Our target was the molybdopterin synthase sulfur carrier subunit from a Planctomycetaceae bacterium, with this sequence: MVTIRLPESLAKYCGGRRDQQVGVGTVAAAIDELVDSFPDIGSRVLDESGRLRVHLMVLCNDQAVRPGDFETQELVDGDELSLLFLAGGG

We started from this nanobody, numbered sequentially along the chain: EVQLQASGGGLVQAGGSLRLSCAASRSFSYGAVTGWYRQAPGKQRELVASITSDGSTNYPDSVKGRFAISRDNAENTVYLQMNSLKPEDTAVYYCNTRYGLSRSFWGQGTQVTVSS

Folding the sequences together gives this model.
């Protein structure tokens, strides 16, 4: 299992919990499984073309994953995938 | 898993019209992108229309102005209206919906044959 850790402001879309469990696979597959399980988070993490929103970044075990690697980077049991908001000027 | 059911193909004379349907087994989620593709014998599969979750559409020049894609979210169905059909439009037509970053599902092909 892989743990997805959400920004606190998004926990309300996943039953109030910041940590969600998903199966092993690629980074993209993990995020897709999250959205599949909690459809209301979809518009908060994906844009209208299905890409990760530009104000989010993904860390695997505290290391950034580039969007170009989402479909190829494999996760293993015990990995932690963090979604973070990038700091904005506003 | 999502099932996509493509239908509406057939035999039509040049200049005629057909409407293809792609019915999904569940609602389209935010971020879903549906495309219609075609493949003629001996050719690579090519995109002929796409629609994003906000309704933006895209068409290659070969069909622009003749084909129109639309979506009915209440019926979970995407349509391809094909007008002014030409013999070169003869192909098996496939629909694809990508849900999110990597999950992509294909429908069965539906044959479109345009006679001269």
């Amino acid at each position: 299992m892989v743990t997805i850790r959400l920004p606190e402001s998004l926990a309300k879309y996943c039953g109030g919990r910041r940590d969600q469990q998903v199966g092993v696979g690629t980074v993209a597959a993990a995020i897709d499984e999250l959205v599949d399980s909690f459809p209301d988070i979809g518009s908060r993490v994906l844009d209208e073309s299905g890409r990760l929103r530009v104000h989010l970044m993904v860390l695997c075990n505290d290391q950034a994953v580039r969007p170009g690697d989402f479909e190829t980077q494999e996760l293993v049991d015990g990995d932690e995938l963090s979604l973070l908001f990038l700091a904005g000027g506003g | 898993e999502v099932q996509l059911q493509a239908s509406g193909g057939g035999l039509v004379q040049a200049g005629g019209s057909l409407r293809l349907s792609c019915a999904a087994s569940r609602s389209f989620s935010y971020g879903a992108v549906t495309g219609w593709y075609r493949q003629a014998p001996g050719k690579q599969r090519e995109l002929v229309a796409s629609i994003t979750s906000d309704g933006s559409t895209n068409y290659p020049d070969s069909v622009k102005g003749r084909f129109a894609i639309s979506r009915d979210n209440a019926e979970n169905t995407v349509y391809l209206q094909m007008n002014s059909l030409k013999p070169e439009d003869t192909a098996v037509y496939y629909c694809n919906t990508r849900y999110g970053l990597s999950r992509s599902f294909w429908g069965q092909g539906t044959q479109v044959t345009v006679s001269s």

The site had two neighbouring parts. The binder's CDR3 lay against a helical stretch of the target carrying A28, I31 and the acidic D32 and D36. CDR1 and CDR2 met the target loop from L46 to R53, with CDR1 also reaching target G42 and S43. Everything you will see was computed rather than measured: the interfaces were models, and the effects on binding were predictions drawn from them.

## Design 1: Y99K

Under the Y99K substitution, interaction with the target was predicted to be strongly disfavoured. This CDR3 tyrosine had only grazed target D32, and you might have expected a lysine to suit that acidic neighbourhood. Yet the variant could not be placed reliably on the target. So slight a contact did not explain the loss; perhaps the ring supported the loop itself.

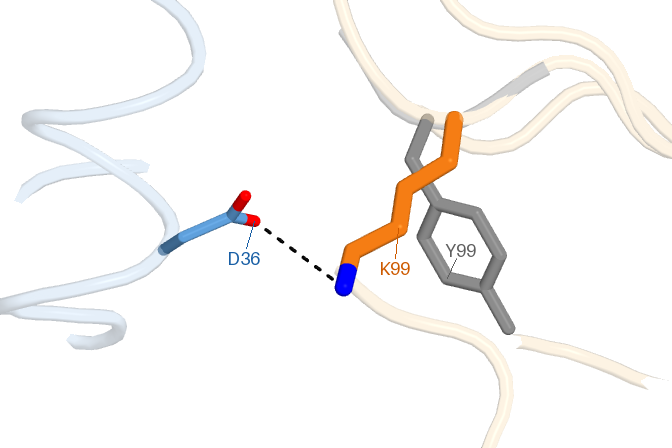
Y99K near target D36, with the old side chain in gray, the new one in orange and the target in blue. Throughout, dashed lines are the polar contacts of just the one model drawn; the discussion ignores those that don't recur across predictions.

## Design 2: S53N and R103G

Against the current lead, still the starting nanobody, S53N with R103G likely lost on binding by a wide margin. In CDR2, S53 had hydrogen-bonded to the backbone of target E48. In CDR3, R103 had rested on target D32 and formed a salt bridge with D36. No dependable pose emerged. Glycine could not supply that bridge, though either substitution might have contributed.

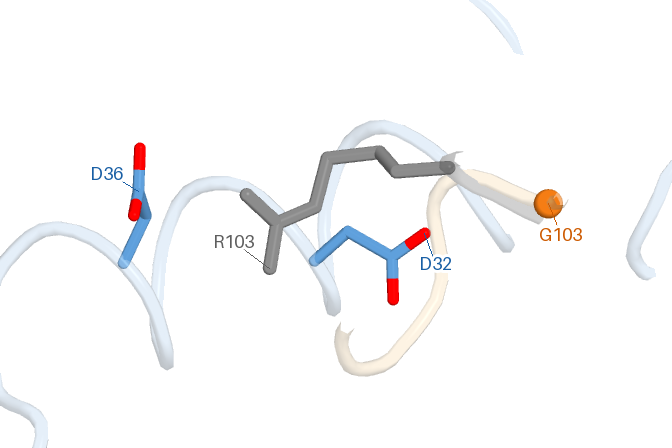
R103G laid onto the earlier design's pose, with target D32 and D36.

## Design 3: S102G and S104E

S102G with S104E gave a worse predicted binder. The binder's S102 had hydrogen-bonded to target D32 and leaned on E71, while S104 had no steady contact. The new arrangement was uncertain. Removing a hydroxyl and adding negative charge near an acidic surface were both plausible costs.

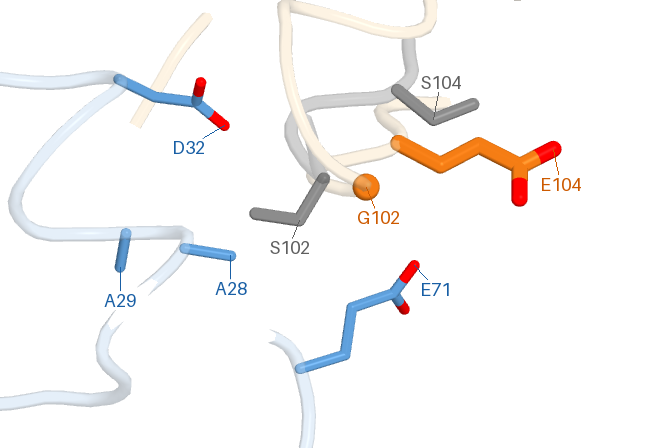
S102G and S104E, with target A28, A29, D32 and E71.

## Design 4: L101W

When introduced into this binder, L101W severely impaired predicted binding. The CDR3 leucine had nestled among target A28, I31, L46 and R51, with its backbone bonded to D32. With tryptophan, the model found no convincing fit, suggesting that the double ring was too large or wrongly shaped for this pocket.

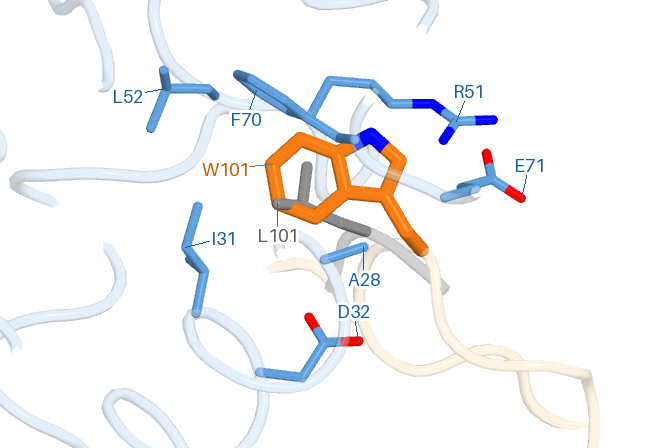
L101W, with target A28, I31, D32, R51, L52, F70 and E71.

## Design 5: Y30Q and A32S

When Y30Q and A32S were modeled together in CDR1, the complex was destabilized. The binder's Y30 had spread across target G42, S43 and L46 to E48, and hydrogen-bonded to target R53. Its A32 had merely brushed target E48. The variant's pose was unresolved, and I would suspect the loss of the broad ring, although the pair could not establish that.

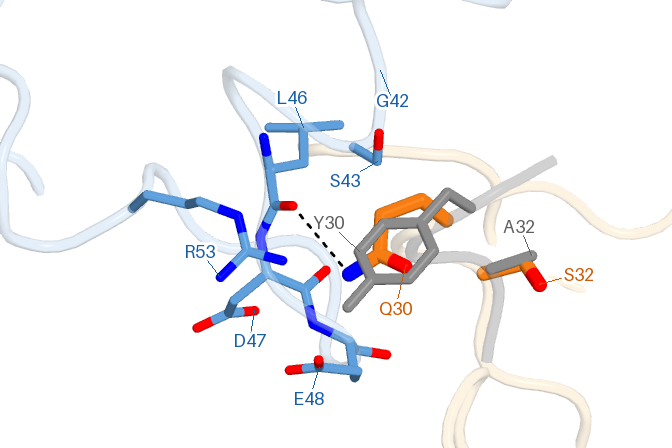
Y30Q and A32S, with target G42, S43, L46, D47, E48 and R53.

## Design 6: R26I and Y30R

With R26I and Y30R, the modeled interaction was disfavoured. Isoleucine could not keep the salt bridge from the binder's R26 to target D36, and arginine replaced the flat ring at 30 with a flexible, charged chain. Without a trustworthy pose, we could not divide the blame.

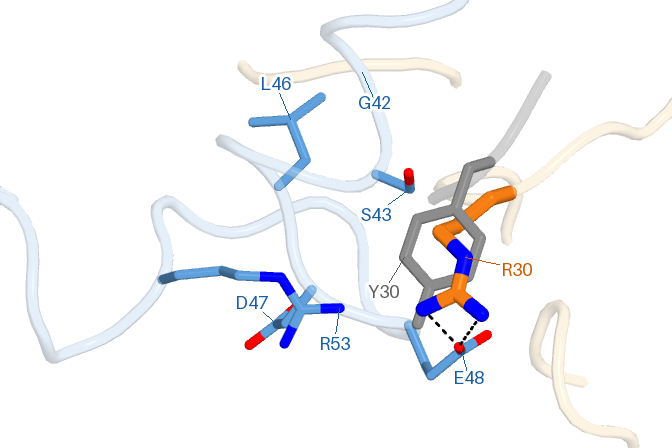
Y30R, with target G42, S43, L46, D47, E48 and R53.

## Design 7: G31W

Against the current lead, G31W likely lost on binding. This CDR1 glycine had made a backbone-to-backbone hydrogen bond with target G50. The chains came close there, so a bulky side chain probably had no room, though the variant's placement was too uncertain to show it.

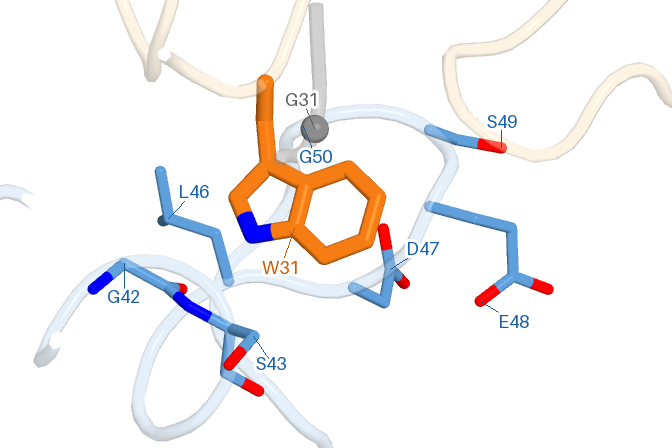
G31W, with target G42, S43 and the loop from L46 to G50.

## Design 8: R26W and L101F

R26W with L101F made a much worse predicted binder. The pair removed the arginine that bridged to target D36 and put a rigid ring where leucine had met target A28 and I31. No credible complex formed in the model, and we could not judge phenylalanine apart from the lost charge.

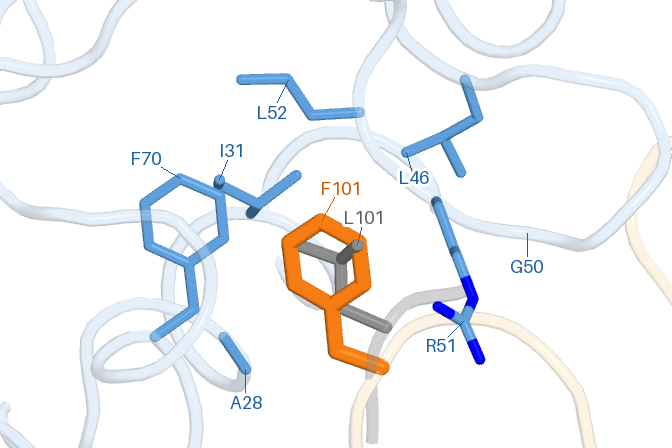
L101F, with target A28, I31, L46, G50, R51, L52 and F70.

## Design 9: L101Y and S102Q

Introduced together, L101Y and S102Q improved predicted binding, and this design became the current lead. Tyrosine kept the contacts with target A28, I31 and R51, gave up L46, and reached F70 and E71. It also hydrogen-bonded to the backbone of target L52, so the pocket seemed to suit a ring with a polar tip.

Glutamine traded the serine's side-chain bond to target D32 and contact with E71 for a hydrogen bond to target T26 and packing against A28. Both positions kept their backbone bonds to D32. Elsewhere, the binder's Y30 lost its bond to target R53, and its R98 approached the similarly charged target R51. Neither substitution could yet take the credit alone.

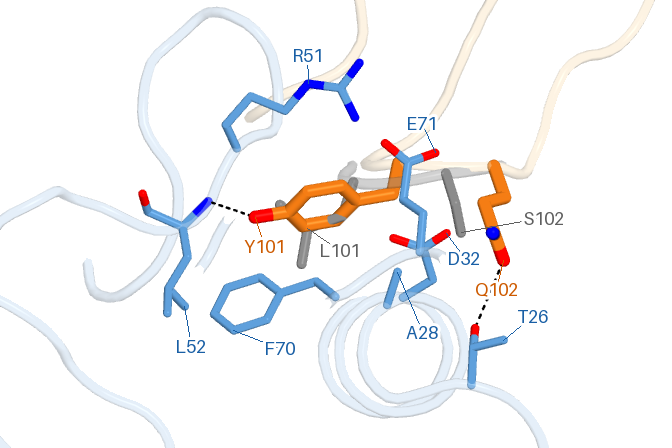
L101Y and S102Q, with target T26, A28, D32, R51, L52, F70 and E71.

## Design 10: A32S

When A32S was modeled alone, the complex was essentially unaffected, and we kept the current lead. Serine, like alanine, only skimmed target E48, while the binder's Y30 regained its bond to target R53. That tolerance pointed toward Y30Q as the trouble in design 5, although the background had since changed.

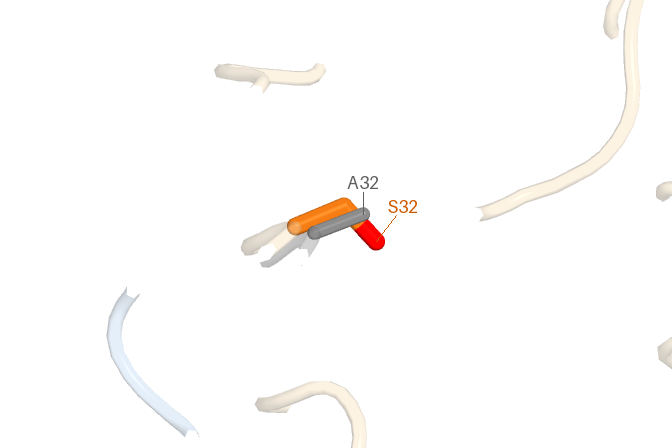
A32S, with no target residue close enough to be drawn.

## Design 11: T52R and Y101N

Under T52R and Y101N, the predicted interaction was heavily disfavoured. The binder's T52, in CDR2, had sat against target E48. Arginine might have paired with that acid, but no reliable pose appeared. Asparagine was probably too short to fill the tyrosine's pocket, and the arginine may also have crowded the loop.

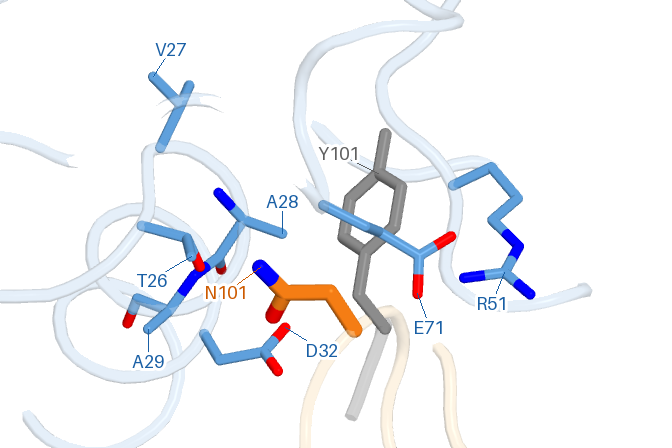
Y101N laid onto the earlier design's pose, with target T26, V27, A28, A29, D32, R51 and E71.

## Design 12: V33T

Against the current lead, V33T likely lost on binding, and badly. This CDR1 valine had pressed against target S49. Threonine has almost the same shape, with a hydroxyl replacing a methyl, yet the model could no longer settle on a pose. Possibly this spot needed a fully nonpolar side chain.

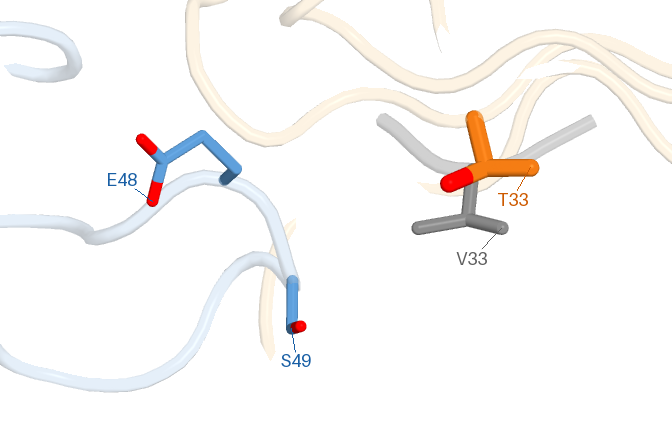
V33T, with target E48 and S49.

## Design 13: T34N

T34N gave a better predicted binder and was carried forward. Neither residue at this CDR1 position touched the target steadily, though the binder's S53 now packed against target E48. An indirect adjustment of the loops was possible, but the contacts did not really explain the gain.

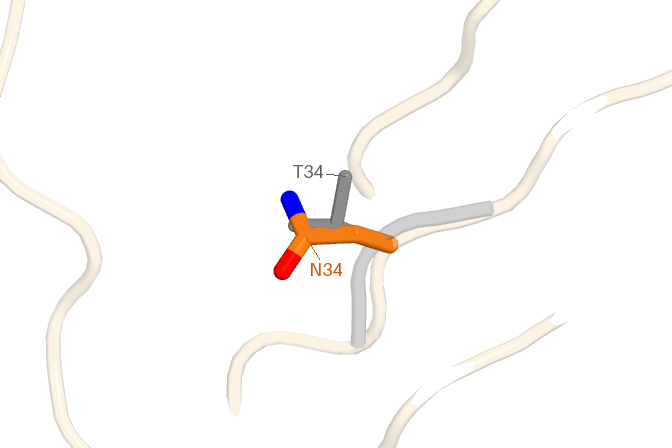
T34N, with no target residue near enough to be shown.

## Design 14: S53N and R103S

When introduced into this lead, S53N and R103S sharply impaired predicted binding. Asparagine kept the serine's backbone bond and packing with target E48, although the neighbouring binder T52 lost its contact there. Serine at 103 gave up the salt bridge and packing with target D36 and scarcely reached D32. That made the missing arginine the likelier cause, here and in design 2, though it was never changed alone.

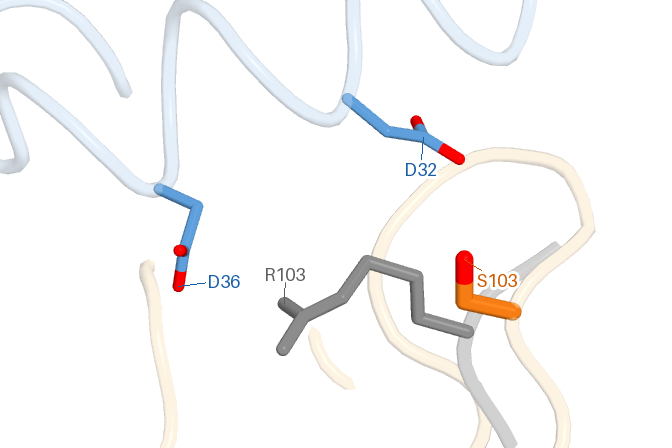
R103S, with target D32 and D36.

## Design 15: Y101L

When Y101L was modeled, the complex was greatly destabilized. Leucine returned to target L46 but lost F70, E71 and the hydrogen bond to the L52 backbone. The binder's Q102 picked up target E71, its R103 gained a backbone bond to D32, and its R98 left the like-charged R51, but these did not compensate. Because Q102 stayed, this reversal isolated the tyrosine's value in the current lead.

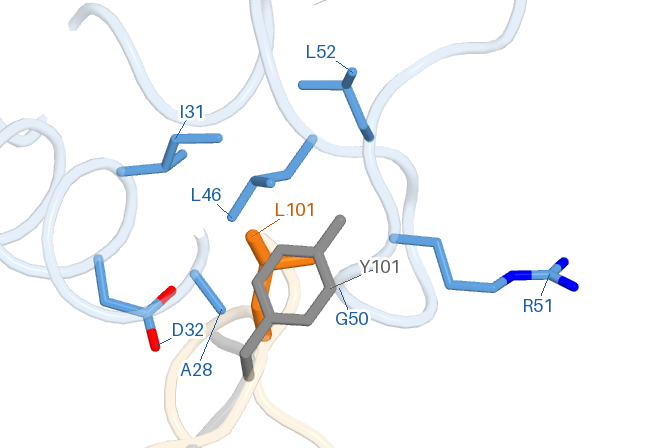
Y101L, with target A28, I31, D32, L46, G50, R51 and L52.

## Design 16: Y30W

Under Y30W, interaction with the target was predicted to be favoured, and this became the current lead. Tyrosine had been covering target G42, S43, D47 and E48. Tryptophan kept those, added L46, and hydrogen-bonded to the backbone of L46 and D47. A broad ring with a hydrogen-bond donor seemed to suit this surface, which also fitted the setbacks in designs carrying glutamine or arginine there.

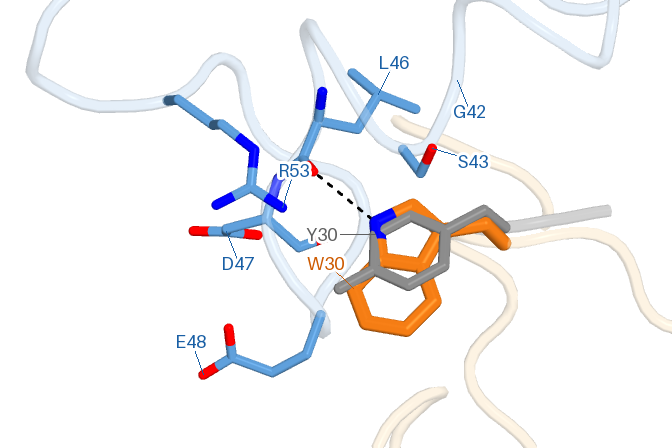
Y30W, with target G42, S43, L46, D47, E48 and R53.

## What the target wanted

The best design overall carried Y30W, T34N, L101Y and S102Q. Its modeled interface was confident, and it was predicted to bind far better than the start. Here is its sequence: EVQLQASGGGLVQAGGSLRLSCAASRSFSWGAVNGWYRQAPGKQRELVASITSDGSTNYPDSVKGRFAISRDNAENTVYLQMNSLKPEDTAVYYCNTRYGYQRSFWGQGTQVTVSS

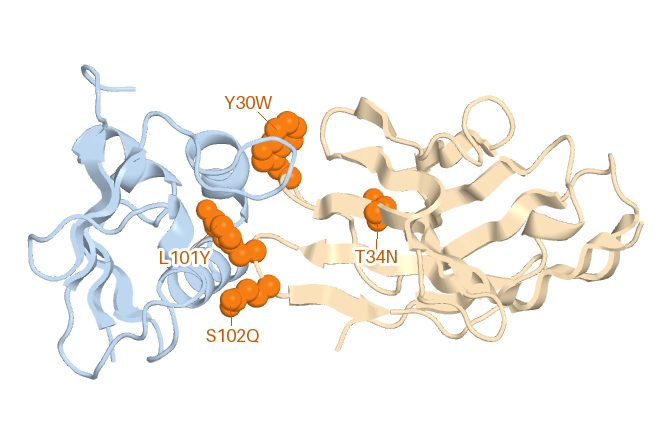
The final complex, with the target in pale blue, the binder in pale orange and the substituted side chains as orange spheres.

So what should you take away? The predictions favoured two aromatic anchors on the binder: tryptophan at 30, lying along the target's L46 to E48 stretch, and tyrosine at 101, filling the pocket by target A28, I31 and F70 and bonding to the L52 backbone. They favoured glycine at binder position 31, valine at 33 and, for unclear reasons, asparagine at 34. Glutamine at 102 and arginines at 26 and 103, facing target D36, also belonged to the favoured design, although the evidence for them came from paired substitutions.

On these predictions, I would avoid bulk at 31, a hydroxyl at 33, lysine at 99, tryptophan or a smaller side chain at 101, flexible polar replacements at 30, and stripping positive charge from the residues facing the target's acidic helix.